User: The target is AetD, from Aetokthonos hydrillicola.

Target sequence: MKAILQLILEKRQEFEKLPCFEFVRDETISPEERLILYPCIAAFALNFRDLNRYDYRDDNSSDYYQKIINIHTQEDAKHWEWFLNDLELLGFDKTMRFSEALRFVWSDDLLHTRRLCHNIAVLSHDLEPVMKMVVIEAMETAGLVIFHALAKPGESIAKATRRKYLYVADSHVEVETGHAVGTENIITILEQTQLSSEQEEKAKEIVNKVFQWSTNLIGEFERYVKAHRSEKAQPTAAY

Starting minibinder sequence: GKIDYDNPDEPRVRLLAAKVATQYAAKRLGVPLTKDQFDRISAYISKNIKPDSFPAAADELVRAQQ

Modelled complex:
């Protein structure tokens, strides 16, 4: 399915240019402020565990692609713990009213973030396993853009504080680029896989929807950054 | 035609979401469902329940299979 992988690459190139990533990558802004959006990720990071565990994993299948999916779900099982670790180390996990945390996560301002994994589960539920691998590849590509961007300020903070970070770290990017534990790289498998014309049309729809939903999520982070960044971090000249 | 995945009231989206909720409930509660049980629960939820209530309805109906 080389045409589908090419579409994913094109969507990645558009996605990585979103304004939120320009802010996160801007080395004229302190690394702490470049990560001000970090708490916004919470619903996605936690829901991704449930997506893998309850929606994608199927230990009762003998399907070749489903076995690869199962290995992939195992590799991603710990990422929500990495998110919580860095939430504390970055200073976002301070004492607060529990209702304040709930109002933040359940706000309409984070609706797309909260719903991304559910939308993926609905899109993919009746797909055959080979088509679920298209979903996974599109999601991992969007995720890699996000994690690569976060790792830049994260590594600066790690060096300055002499602390080890797990989610906002090059080690997280390396896990995502190293791919599945086991025998084969997902990209190599997909390159060698032939799709029918009907499967190819569905795969294009899948890729477009995954990147649209990921773009909606990043749009929520962008609006959060605009509302909460310090005035001296603005790109325009200060007084 | 093309499924409008962003419309939670589209009948095909309702059924897919009901299946997701049913599978999630069965796995989380440790209740293995037959294909017939799964299909009946999913169809009932899809037809009769508001999307925001799918998780609660799935839990109730899956528990009732024990």
């Amino acid at each position: 399915m080389k045409a589908i992988l090419q579409l994913i690459l094109e969507k990645r190139q558009e996605f990585e240019k979103l304004p939120c990533f320009e802010f996160v990558r801007d080395e004229t802004i302190s690394p702490e402020e470049r990560l001000i959006l970090y708490p916004c990720i919470a619903a996605f990071a936690l829901n991704f565990r449930d997506l893998n565990r309850y929606d994608y994993r199927d230990d009762n299948s003998s399907d070749y692609y489903q076995k690869i999916i199962n290995i992939h779900t195992q590799e991603d099982a710990k990422h929500w713990e990495w998110f919580l670790n860095d939430l504390e180390l970055l200073g976002f996990d301070k004492t607060m009213r529990f209702s304040e945390a709930l109002r933040f996560v359940w706000s309409d301002d984070l609706l797309h973030t909260r719903r991304l994994c559910h939308n993926i589960a609905v899109l993919s539920h009746d797909l055959e396993p080979v088509m679920k691998m298209v979903v996974i590849e599109a999601m991992e590509t969007a995720g890699l853009v996000i994690f690569h961007a976060l790792a830049k300020p994260g590594e600066s903070i790690a060096k300055a504080t002499r602390r080890k970070y797990l989610y906002v770290a090059d080690s997280h990017v390396e896990v995502e680029t190293g791919h599945a534990v086991g025998t084969e790289n997902i990209i190599t498998i997909l390159e060698q896989t032939q799709l029918s014309s009907e499967q190819e049309e569905k795969a294009k729809e899948i890729v477009n929807k995954v990147f649209q939903w990921s773009t909606n999520l990043i749009g929520e982070f962008e609006r959060y950054v605009k509302a909460h960044r310090s005035e001296k971090a603005q790109p325009t000249a200060a007084y | 035609g093309k499924i409008d995945y962003d419309n939670p009231d589209e009948p095909r989206v309702r059924l897919l979401a009901a299946k997701v909720a049913t599978q999630y409930a069965a796995k989380r509660l440790g209740v293995p469902l037959t294909k017939d049980q799964f299909d009946r629960i999913s169809a009932y939820i899809s037809k009769n329940i508001k999307p925001d209530s799918f998780p609660a309805a799935a839990d109730e109906l899956v528990r009732a299979q024990q």

Model: All the structures and binding effects discussed here are computed predictions, not measurements.

User: The binder's Gln23, in helix 1, hydrogen-bonds to the backbone of target Tyr54 and rests against His125. What happens to binding in the Gln23Arg candidate?

Model: It is predicted to drop sharply. Arginine keeps the Tyr54 bond and adds one to the backbone of target Arg57, but loses His125. Glutamine may be the right length to bridge both parts of the site. The starting design remains the template for the next mutation.

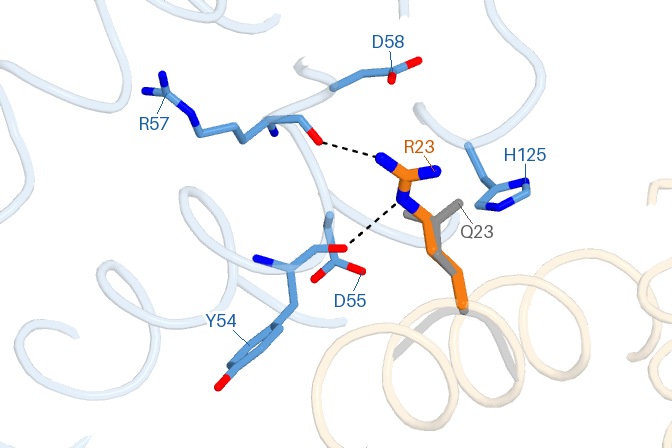
Gln23Arg near target Tyr54, Arg57 and His125, with the old side chain gray, the new one orange and target residues blue. Dashes in these pictures mark polar contacts in a single prediction; the text follows the consensus of the predictions, so the two can differ.

User: Leu16, also in the binder's helix 1, lies against target Val122 and Asp126. How's binding affected by Leu16Arg?

Model: Very negatively, in the prediction, so leucine stays. No reliable bound arrangement emerges. Arginine could in principle pair with Asp126, but it probably cannot replace leucine's nonpolar fit against Val122.

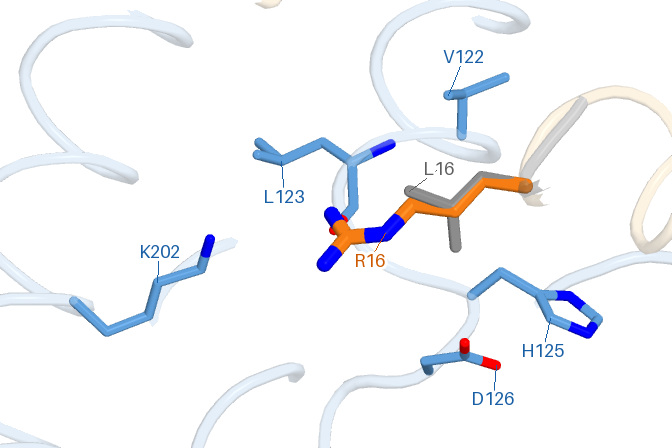
Leu16Arg overlaid on the template's pose, near target Val122 and Asp126.

User: The binder's loop residue Ile3 only grazes target Glu205. Before I put Ile3Val on the order sheet, does it hurt binding?

Model: Yes, predicted binding suffers badly, and the template stands. The candidate has no dependable placement on the target. So faint a contact doesn't explain why removing one methyl group costs so much.

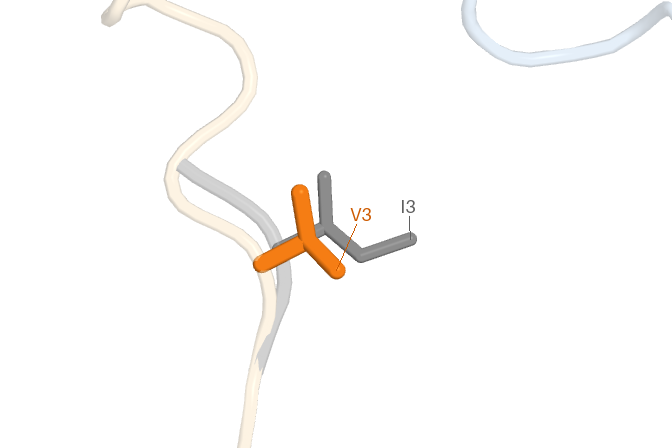
Ile3Val overlaid on the template's pose, with no target residue close enough to draw.

User: Asp52, in the binder's helix 3, makes no lasting contact with the target. I'm worried Asp52Gly might wreck binding. Should I be?

Model: Yes, binding is predicted to worsen greatly, so aspartate stays. How this candidate would dock is uncertain, and the contacts offer no explanation. Glycine tends to destabilize helices, so the binder's own fold may suffer.

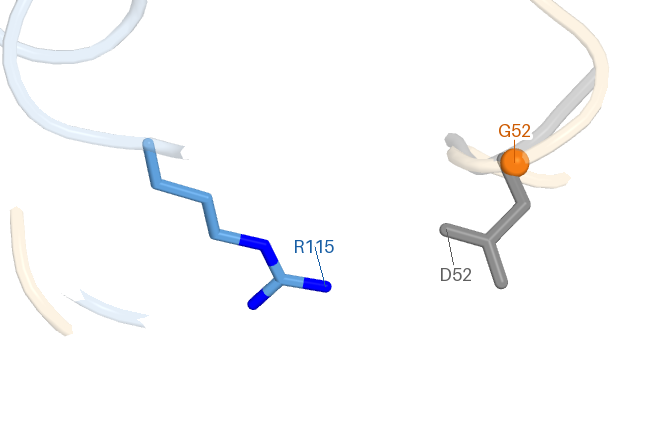
Asp52Gly overlaid on the template's pose, near target Arg115.

User: Arg28, in the binder's helix 1, leans on target Tyr54. What would you expect from Arg28Lys?

Model: Expect much weaker binding, which leaves the template as it is. No convincing complex is predicted. Lysine keeps the positive charge but lacks arginine's flat guanidinium group, which may be what sits well against the tyrosine ring.

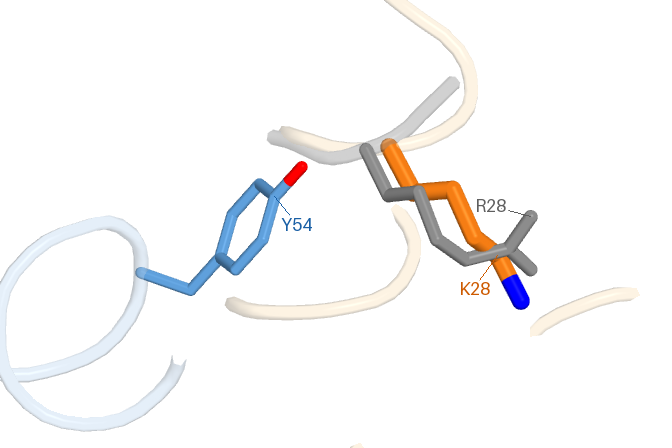
Arg28Lys overlaid on the template's pose, near target Tyr54.

User: Pro51, in the binder's helix 3, has no consistent contact with the target. Should Pro51Asn go into the affinity-maturation round?

Model: Yes, it boosts predicted binding, and this candidate becomes the template. Asn51 makes no consistent contact either. Elsewhere, binder Gln23 now hydrogen-bonds to target His125 instead of just resting on it, and binder Phe38 settles against the same histidine. The benefit looks indirect: replacing a rigid proline may let the helices adjust their positions.

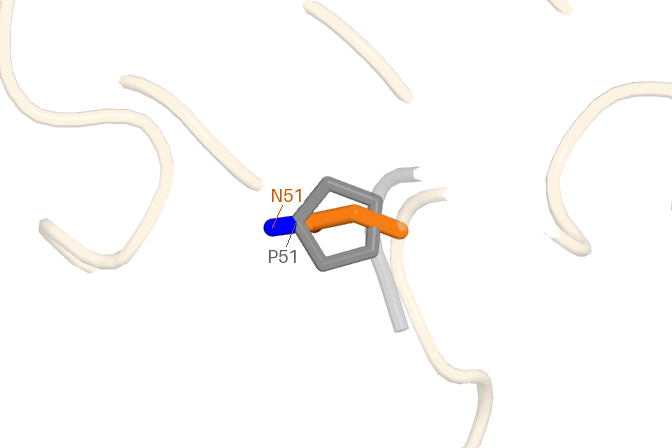
Pro51Asn, with no target residue close enough to draw.

User: Binder Leu16 still touches target Val122 and Asp126. What happens to binding if the new template takes Leu16Ile?

Model: It is predicted to go down, so this mutation is dropped. Isoleucine holds Val122 but loses Asp126. Binder Tyr5 picks up Val122, while Gln23 goes back to merely touching His125 and Phe38 leaves it. Isoleucine is just as nonpolar as leucine but branches nearer the backbone, which suggests that shape matters here.

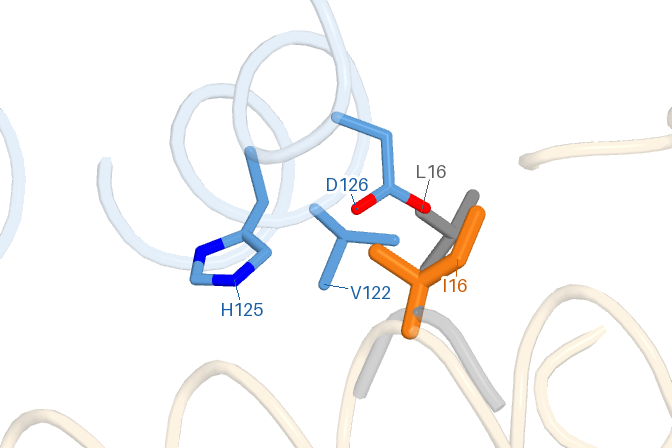
Leu16Ile near target Val122, His125 and Asp126.

User: Back to binder Arg28 and its contact with target Tyr54. How's binding affected by Arg28Tyr?

Model: The predicted effect is strongly negative, so arginine stays. The binder finds no trustworthy position on the target. With both lysine and tyrosine faring poorly, neither charge nor a flat group seems sufficient alone, and arginine offers both on a long, flexible chain.

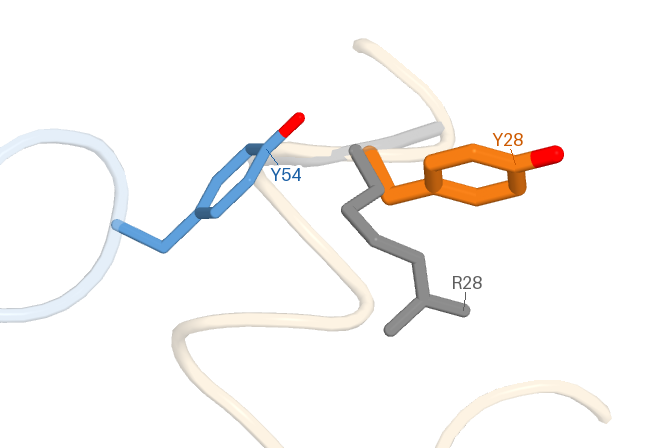
Arg28Tyr overlaid on the template's pose, near target Tyr54.

User: Before I order Leu16Val, which shortens the binder side chain spanning target Val122 and Asp126, does it hurt binding?

Model: Yes, predicted binding suffers heavily, and the template keeps leucine. The bound geometry is too uncertain to read contacts from. Valine branches early like isoleucine and is one carbon smaller, so it probably fills the space even less well.

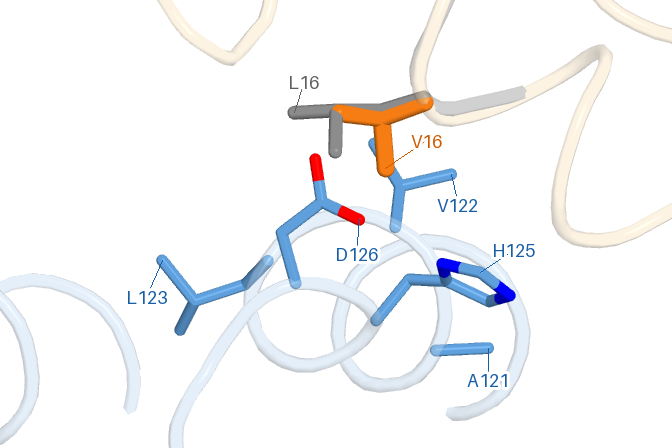
Leu16Val overlaid on the template's pose, near target Val122, Leu123 and Asp126.

User: Tyr24, in the binder's helix 1, sits against target Asp50 and Tyr54. I'm worried Tyr24Arg might wreck binding. Should I be?

Model: No, it should enhance predicted binding, and it joins Pro51Asn in the template. Arginine keeps both contacts and also reaches target Asp55, forming a salt bridge. Binder Lys27 gains a hydrogen bond to the Tyr54 backbone, while Gln23 trades its His125 hydrogen bond for simple contact and Phe38 loses touch with that histidine. A long, positive side chain plausibly suits this acidic patch, and it can still lie along the tyrosine ring.

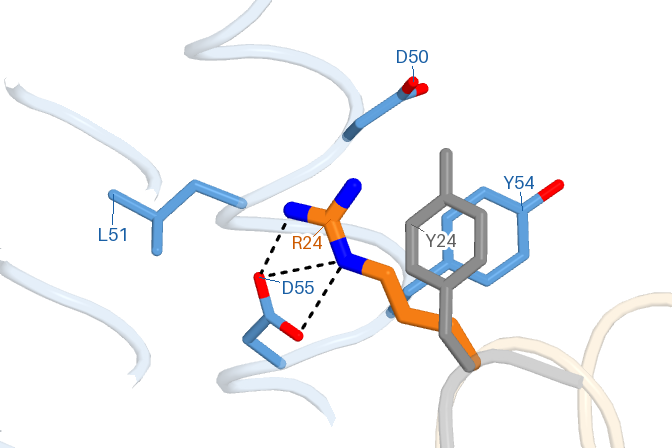
Tyr24Arg near target Asp50, Tyr54 and Asp55.

User: The binder's loop residue Asp6 forms a salt bridge with target Lys209 and a hydrogen bond with Trp213. What would you expect from Asp6Tyr?

Model: Expect far weaker binding, so the template keeps aspartate. The prediction doesn't settle on a credible complex. A bulky, neutral ring cannot form the salt bridge and probably disrupts the hydrogen bond too, which could loosen the loop's hold.

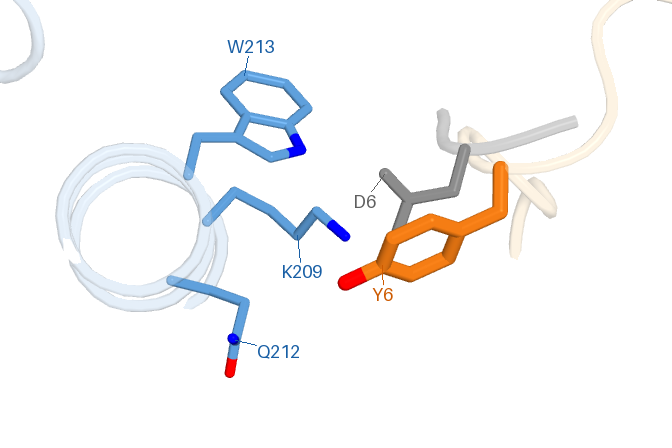
Asp6Tyr overlaid on the template's pose, near target Lys209 and Trp213.

User: Next door, binder Tyr5 nestles against target Leu123 and Trp213 and hydrogen-bonds to Lys202. Should Tyr5Phe go into the affinity-maturation round?

Model: It's optional, since predicted binding is about the same, and the template keeps tyrosine. Phenylalanine loses the Lys202 bond but retains Leu123 and Trp213 and adds Val122. Binder Lys2 also gains a salt bridge with target Glu205. The ring seems to matter more than the hydroxyl, though the new contacts may be making up for the lost bond.

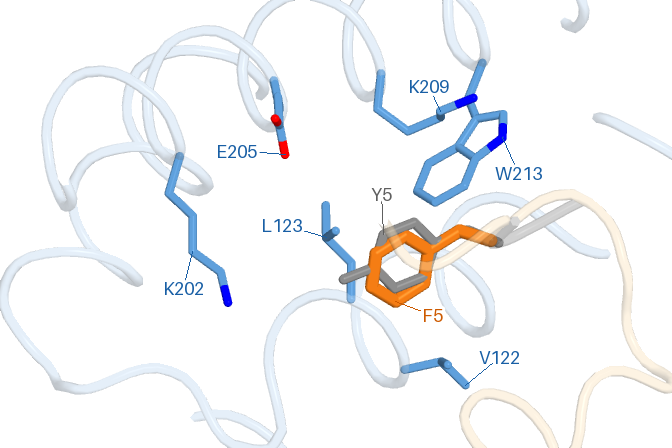
Tyr5Phe near target Val122, Leu123, Lys202 and Trp213.

User: Lys19, in the binder's helix 1, runs alongside target His125 and forms a salt bridge with Asp126. What happens to binding with Lys19Tyr?

Model: It falls steeply in the prediction, so lysine stays. Tyrosine still touches His125, but the salt bridge is gone. That points to the charge pairing with Asp126 as lysine's main contribution.

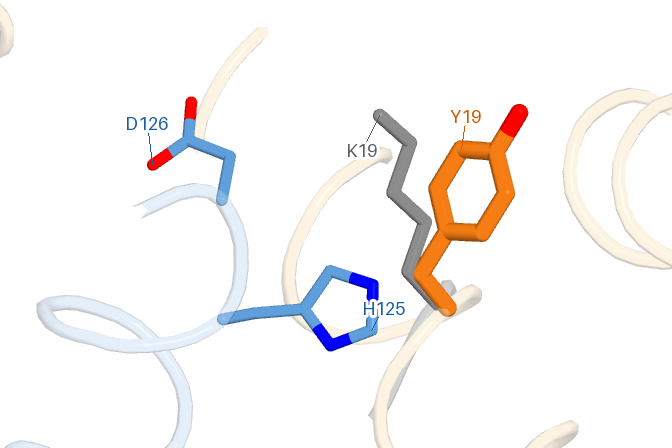
Lys19Tyr near target His125 and Asp126.

User: Ala17, in the same binder helix, just brushes target His118 and Val122. How's binding affected by Ala17Phe?

Model: Very negatively, by prediction, and the template is unchanged. Phenylalanine does press against Val122, but an added contact need not help. The large ring may crowd a spot where alanine lets the helix lie close to the target.

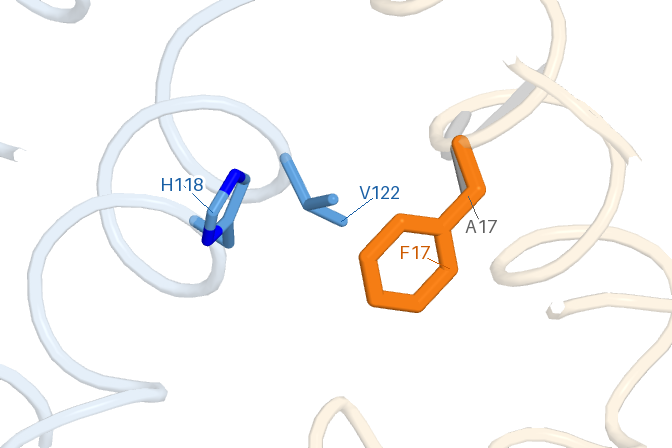
Ala17Phe near target His118 and Val122.

User: Before I put Leu16His on the order sheet, does swapping the binder residue that meets target Val122 and Asp126 hurt binding?

Model: Yes, predicted binding suffers severely, so leucine is retained. No well-defined complex emerges. A flat, polar ring is probably a poor partner for Val122. Taken with arginine, isoleucine and valine, this suggests the position needs both leucine's nonpolar character and its shape.

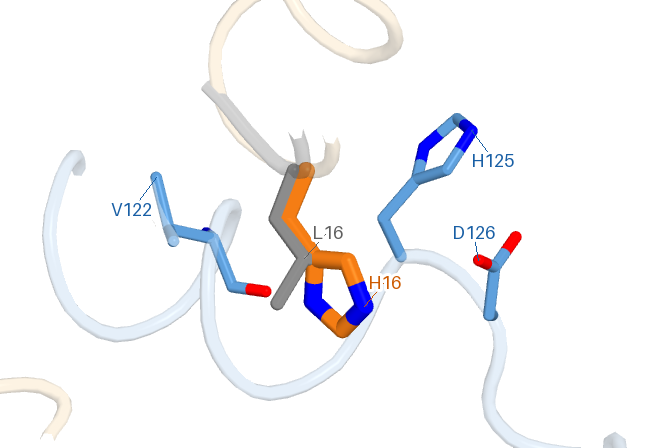
Leu16His overlaid on the template's pose, near target Val122, His125 and Asp126.

User: Which design comes out best overall?

Model: The template carrying Pro51Asn and Tyr24Arg. Its predicted binding is far better than the starting design's, and its interface is modelled with confidence.

Final sequence: GKIDYDNPDEPRVRLLAAKVATQRAAKRLGVPLTKDQFDRISAYISKNIKNDSFPAAADELVRAQQ

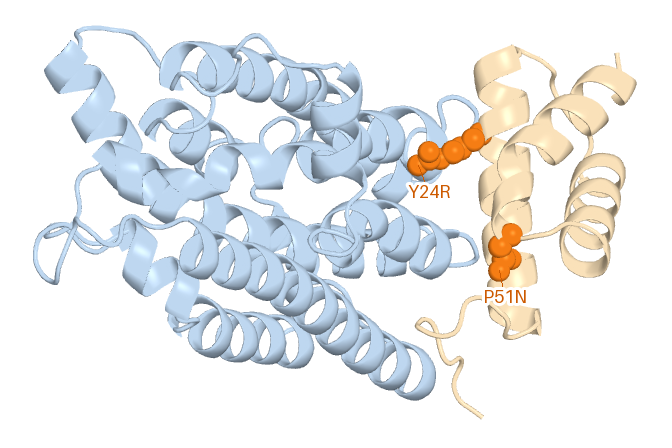
The whole final complex, with the target pale blue, the binder pale orange and the side chains that differ from the start as orange spheres.

User: So what does this target want from a binder?

Model: The predictions favor a helix that pairs a nonpolar center with well-placed positive charges. Binder Leu16 and Val20 cover target Val122, with a small Ala17 beside them, and Lys19 pairs with target Asp126. Further along, Gln23 bridges target His125 and the backbone of Tyr54 and Asp55. Arg24 meets the acidic Asp50 and Asp55, while Lys27 and Arg28 lie against Tyr54. Val20 and Lys27 are never varied here, so their roles rest on modelled contacts alone.

In the binder's loop, the predictions favor an aromatic ring at position 5, either tyrosine or phenylalanine, against target Leu123 and Trp213, and aspartate at position 6 for Lys209 and Trp213. Away from the interface, they prefer asparagine to proline at position 51.

They disfavor trading the salt-bridging Asp6 or Lys19 for tyrosine, adding bulk at position 17, lengthening Gln23 to arginine and putting glycine at position 52. Even conservative swaps at Ile3, Leu16 and Arg28 are predicted to weaken binding, so similar chemistry is no guarantee of a similar fit.